Design review of a minibinder against a bacterial DUF3574 domain-containing protein

The starting design is an 81-residue minibinder that lays its first and third helices against a helical face of a bacterial DUF3574 domain-containing protein. All structures and effects on binding described here are computed predictions, not measurements.

Target sequence: MAYDHRWRTIWLIALAWGLASTAQVGAVTVPAAPASSDAAHPQATRNWVESRLYFGLGRLESSGLAARERQWQEFLDHVVTPRFPAGLSVQDVYGQWQGPEQPRPIRLRSKVLIIDYPDTPANRGRIEQIRLLWKAKTGDRSVLRVTVPADVSF

Starting binder sequence: MAGLDAEDPEDLDEWLEEEKEFKKFDKTLMFIGKHYDPNDPEDLKKILKKIREMYKKKNPSEELLKIFEKVVRELEEKYGR

The two are predicted to dock like this:
Amino acid sequence: MAYDHRWRTIWLIALAWGLASTAQVGAVTVPAAPASSDAAHPQATRNWVESRLYFGLGRLESSGLAARERQWQEFLDHVVTPRFPAGLSVQDVYGQWQGPEQPRPIRLRSKVLIIDYPDTPANRGRIEQIRLLWKAKTGDRSVLRVTVPADVSF
Amino acid sequence: MAGLDAEDPEDLDEWLEEEKEFKKFDKTLMFIGKHYDPNDPEDLKKILKKIREMYKKKNPSEELLKIFEKVVRELEEKYGR
């Protein structure tokens, strides 16, 4: 029980904590309404958010990892990209921990999906559909989502 | 049973058919997401009606049926009043 899908979820959260130390985003106050001369930063990019979704693929040493990587690629191509065709990023990450009774560390493969988008109900809904469909298709119990305000510029 | 790799043609055909069914459902879900807001109670009713219509007309495989049921359940739990 203690080493089922809950451990994968907890591991992902701990990994995100480790990564957060490298991507600190302070509370940045963005000036309100753009001046008429600020054409380089169009209004459409204010009120954007960045969502990070964490998908566990299982143990790094597992013989089934290649199949899970293919399943992930199919999901990315057929579920995620149609919802956010303008662009997305994926990080391959792994986490490692060793419990007091374990003779060796446990290593897990995860994917972190990173999408920057206008904070609208439709886009939030697309994010929730991605989380829902992964859980429904794979049986995973959860997909961790972290969403923060983002100052996006093109 | 050693997995659904490409060693058994019948397993591959079954997997491909299940993926085609899932893709059709997913296209409908994308259309729903573009036009309806599940936080609006009237839209939620339309969303659930459309999903249930697909369920009845499609005669889905067992895997797609589980996906339908989970999607409906989670929508009602998250957005239902």

On the binder's first helix, Phe22 and Leu29 meet a hydrophobic patch around target Leu133, while Glu19 and Asp26 form salt bridges with target Lys137 and Arg83. The third helix covers target Leu132 and Ala136 and pairs charges with target Lys135 and Glu128. This design is the first baseline, and each new design is built from and compared with the best so far.

The first replacement is K78S. Binder Lys78, on the third helix, forms a salt bridge with target Glu128 but also lies near the positive target Arg131. The design is inferior by the score. It has no reliably predicted pose, so the cause is uncertain, but losing the salt bridge may cost more than easing the repulsion gains.

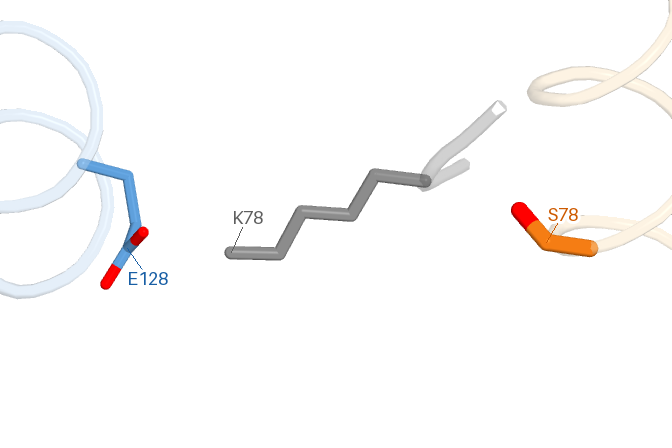
K78S beside target Glu128, with the old side chain in gray, the new one in orange and the target residue in blue. In every panel, a dashed line is a polar contact in that particular model; the discussion ignores those that don't recur across predictions.

F22L/E74D changes both contacting helices. Binder Phe22 rests against target Val79, Leu133 and Lys137, while binder Glu74 lies on target Leu132 and pairs with Lys135. By the score, this design is inferior, and its placement is uncertain. Both replacements keep the general chemistry but shorten the reach, and either could be responsible.

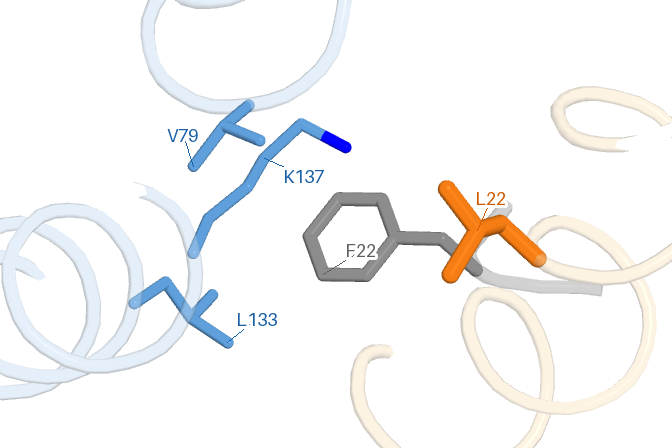
F22L with target Val79, Leu133 and Lys137.

In F25Y/V71T, the binder residues replaced are Phe25, which only grazes target Leu133, and Val71, which sits against target Leu132. The result is inferior to the baseline, with no dependable pose. Each replacement brings a hydroxyl toward a leucine that cannot hydrogen-bond through its side chain, a plausible penalty, though their effects cannot be separated.

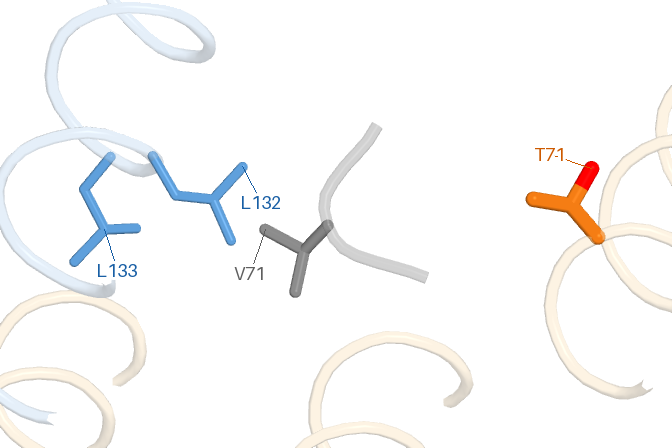
V71T with target Leu132 and Leu133.

G33F puts an aromatic ring late in the first helix, where binder Gly33 makes only glancing contact with target Ala122 and Gln129. This design is far superior by the score and becomes the baseline. Phe33 lies against target Gln129, while binder Leu29 loses its backbone hydrogen bond to that residue and binder Val71 leaves target Leu132. The ring probably covers surface that glycine left open, and replacing a flexible glycine may also steady the helix.

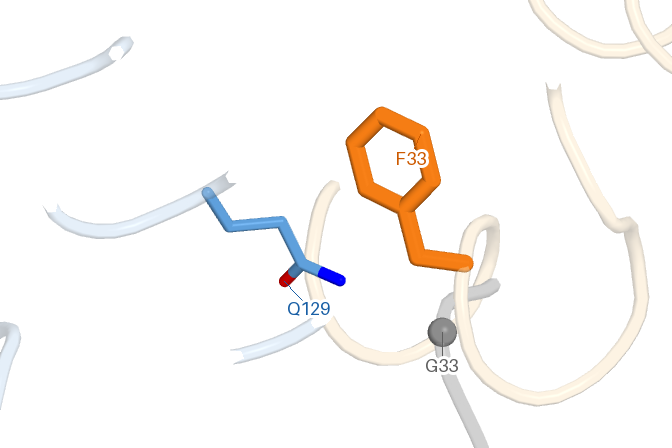
G33F beside target Gln129.

Next, D26S replaces the first-helix aspartate that forms a salt bridge with target Arg83. It proves superior and is carried forward. Ser26 hydrogen-bonds to the same arginine through both backbone and side chain, binder Phe25 settles onto target Leu133, and binder Val71 returns to target Leu132. A smaller polar residue may let the helices seat more closely while still satisfying the arginine.

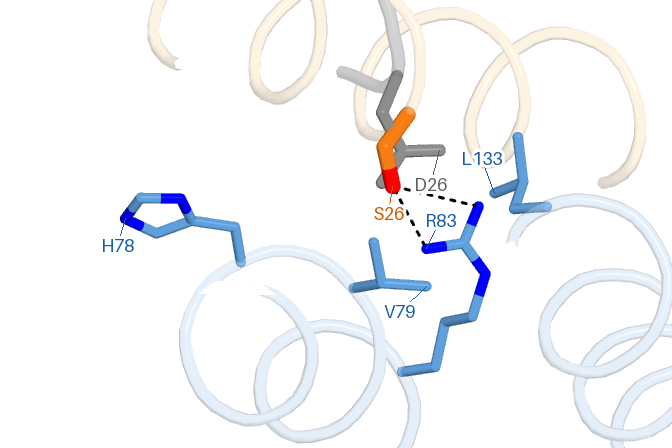
D26S among target His78, Val79, Arg83 and Leu133.

F22Y adds a hydroxyl to the binder ring that contacts target Val79, Leu133 and Lys137. The score places it as inferior. Tyr22 keeps those contacts and gains a hydrogen bond to the backbone of target Leu133, and binder Glu19 no longer sits near the like charge of target Glu74. These contacts do not explain the result, although stripping water from the hydroxyl could cost more than its bond returns.

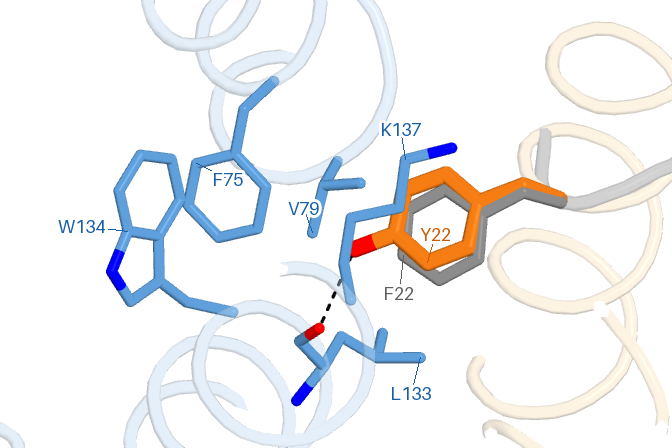
F22Y among target Phe75, Val79, Leu133, Trp134 and Lys137.

G3V lies in the loop at the binder's amino terminus, where glycine has no lasting contact with the target. The design is about level with the baseline and is not kept. Val3 merely brushes target Arg70, probably too lightly to matter.

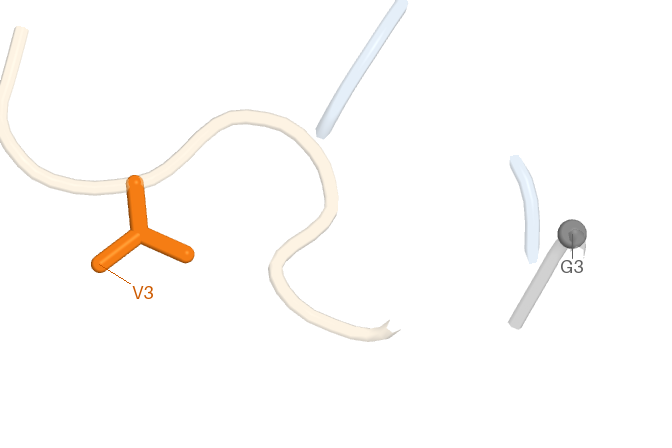
G3V, with no target residue close enough to be drawn.

N39E adds a negative charge in the loop after the first helix, where binder Asn39 has no steady target partner. The score is essentially unchanged, so the baseline stays. Glu39 finds no partner either, consistent with a side chain facing solvent in this pose.

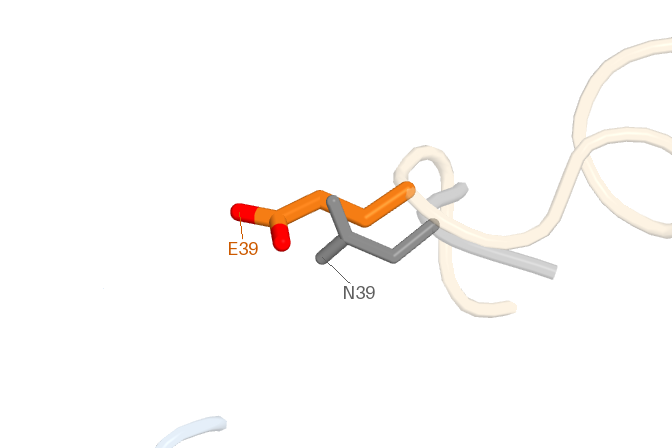
N39E, with no target residue within drawing distance.

E19R/I67M alters the binder's contacts around target Lys137: Glu19 forms a salt bridge with it, and Ile67 rests on it and on target Ala136. This pair is far inferior by the score, and no trustworthy pose emerges. Arginine would turn an attraction into a repulsion, and flexible methionine may fit less well than branched isoleucine, but neither is tested alone.

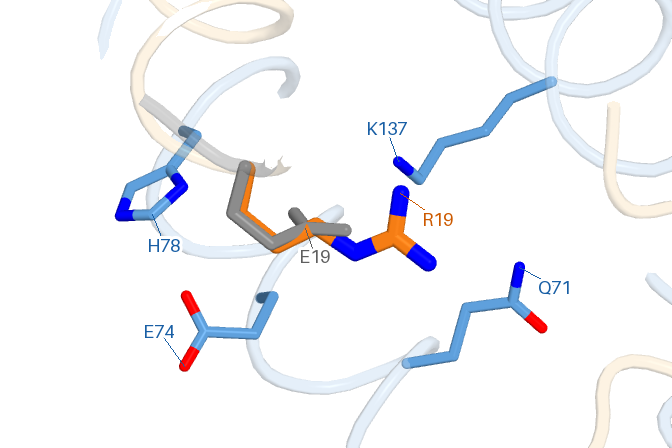
E19R with target Gln71, Glu74, His78 and Lys137.

L75M exchanges one hydrophobic side chain for another on the third helix, where binder Leu75 touches target Leu132. The design comes out far inferior and cannot be placed with confidence. So large an effect from so mild a replacement suggests that leucine's branched shape matters, either against the target or within the binder's own fold.

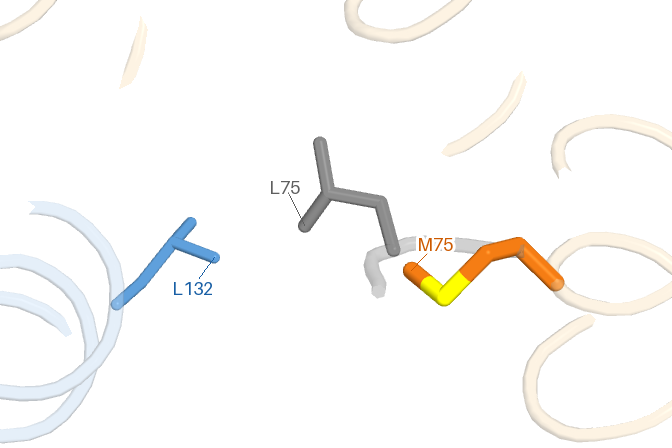
L75M beside target Leu132.

F22W enlarges the binder ring lying against target Val79, Leu133 and Lys137. By the score it is far inferior. Trp22 keeps Leu133 and Lys137 but loses Val79, and the pose shifts, pairing binder Lys23 with target Glu74 and bringing binder Lys70 onto target Lys135. Together with the tyrosine result, this suggests a site suited to phenylalanine, with little tolerance for extra bulk or polarity.

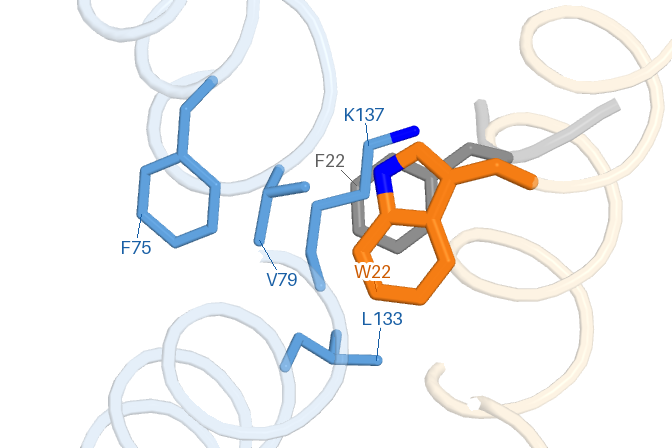
F22W with target Phe75, Val79, Leu133 and Lys137.

L29D places a carboxylate on the first helix, where binder Leu29 meets target Leu133. The outcome is far inferior, with no reliable pose. Burying a charge against a hydrophobic side chain is the likely cost, and aspartate also favors helices less than leucine does.

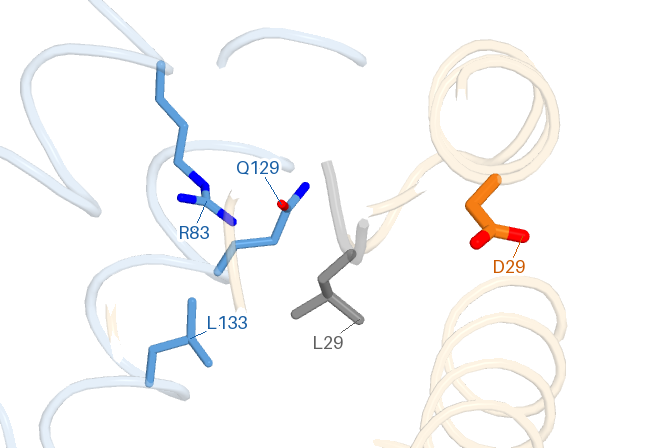
L29D with target Arg83, Gln129 and Leu133.

N39E/K70R combines the loop replacement at binder Asn39, still without a steady partner, with one at binder Lys70, which leans on target Ala136. The design is superior by the score, and both replacements enter the baseline. Binder Arg70 keeps the contact with Ala136 and hydrogen-bonds to its backbone, while binder Glu74 gains packing against target Lys135. Since Glu39 remains unengaged and made little difference alone, the arginine is the likelier cause.

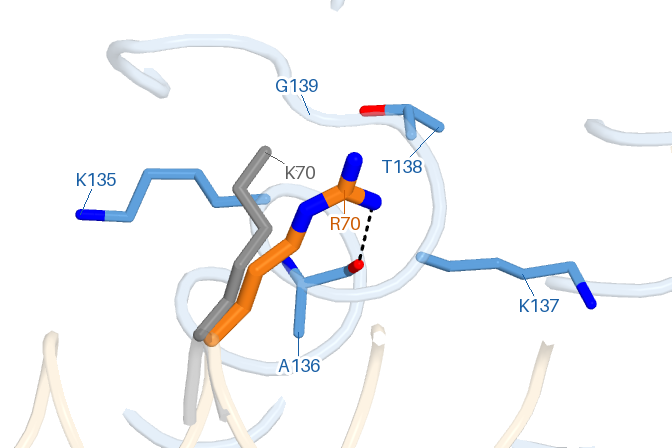
K70R beside the target stretch from Lys135 to Gly139.

K23L/P38F replaces binder Lys23, which lies against target His78, and binder Pro38, a loop residue with no stable target contact. This design is superior and becomes the baseline. Leu23 stays on His78, and Phe38 spreads over target Arg124, Gly125 and Glu128. The pose shifts: binder Asp37 reaches target Pro121, the backbone of binder Met30 bonds to target Gln129, and the previously idle Glu39 forms a salt bridge with target Arg124. Binder Trp15 loses its packing against target Glu74, as does binder Glu74 against target Lys135. Recruiting the loop plausibly explains the gain, though neither replacement is isolated.

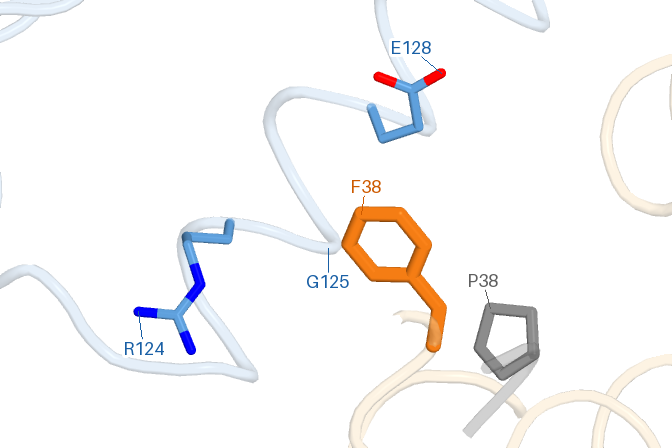
P38F with target Arg124, Gly125 and Glu128.

E74D/Y79T shortens side chains on the third helix. Binder Glu74 contacts target Leu132 and pairs with Lys135, close to the like charge of target Glu128, while binder Tyr79 packs against and hydrogen-bonds to that glutamate. The design is far inferior by the score, and its pose is unresolved. Aspartate may fall short of its partners, threonine may fail to reach Glu128, or both.

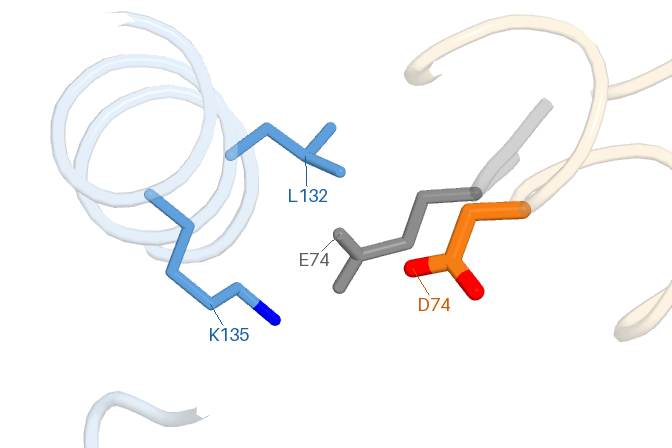
E74D with target Leu132 and Lys135.

M30D/K34E makes the first helix more acidic. Binder Met30 lies on target Pro82 and Arg83, with its backbone bonded to Gln129, and binder Lys34 just skims target Ala122. The design scores on a par with the baseline and is not adopted. Asp30 keeps Arg83 and Gln129 and trades Pro82 for packing and a salt bridge with target Arg126, while Glu34 has no steady partner. Binder Arg70 gains hydrogen bonds to the backbones of target Lys135 and Arg141 but nears that lysine's charge. Gains and losses may simply cancel.

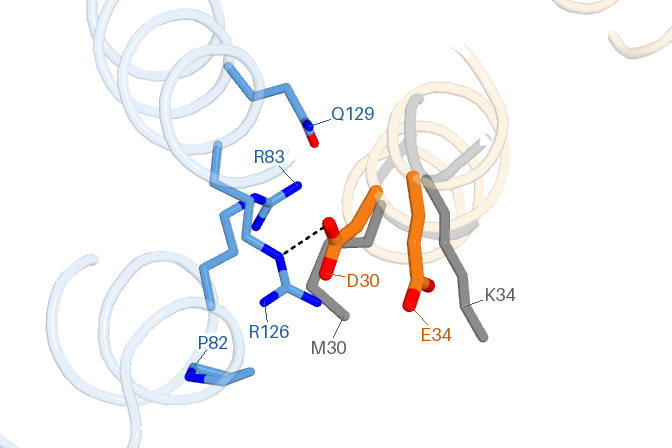
M30D/K34E with target Pro82, Arg83, Arg126 and Gln129.

E74I removes the charge of binder Glu74, which touches target Leu132, attracts target Lys135 and sits near target Glu128. The result is inferior by the score. Ile74 packs against Leu132 and Lys135 without the salt bridge, and packing is lost between binder Asp37, Phe38 and Tyr79 and target Pro121, Arg124 and Glu128, respectively. Glutamate's charge and length may help hold the wider interface in register, which would also fit the designs containing aspartate here.

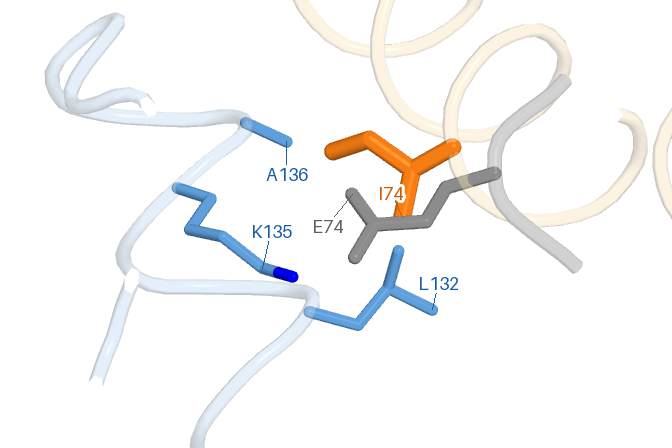
E74I with target Leu132, Lys135 and Ala136.

The best design overall carries K23L/D26S/G33F/P38F/N39E/K70R. It is far superior to the start by the score, and its interface is predicted with confidence.

Final binder sequence: MAGLDAEDPEDLDEWLEEEKEFLKFSKTLMFIFKHYDFEDPEDLKKILKKIREMYKKKNPSEELLKIFERVVRELEEKYGR

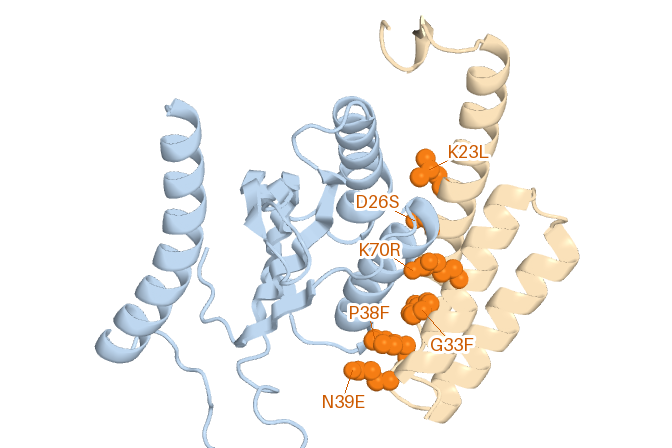
The final complex, with the target in pale blue, the binder in pale orange and side chains that differ from the start as orange spheres.

The predictions favor a closely fitted hydrophobic center over target Val79, Leu132 and Leu133, supplied by binder Phe22, Leu29 and Leu75 and flanked by Phe25 and Ile67. They also favor an aromatic ring at binder position 33 against target Gln129, and a small hydrogen-bonding residue at 26 facing target Arg83. Binder Leu23 and Phe38 are favored as a pair, with the loop reaching toward target Arg124.

Around that center, the favored binder has arginine at 70 beside target Ala136, tyrosine at 79 against target Glu128, and glutamates at 19 and 74 facing target Lys137 and Lys135. Lysine is preferred to serine at 78 in the starting design, although its salt bridge is absent from the final one. Binder positions 3, 30, 34 and 39 tolerate the replacements tried. For predicted binding, the things to avoid are a larger or more polar ring at 22, a carboxylate at 29, methionine at 75 and loss of the charge at 74. Shortening the third helix's contacting side chains or reversing the charge at 19 also looks unfavorable, though that evidence comes mostly from paired replacements.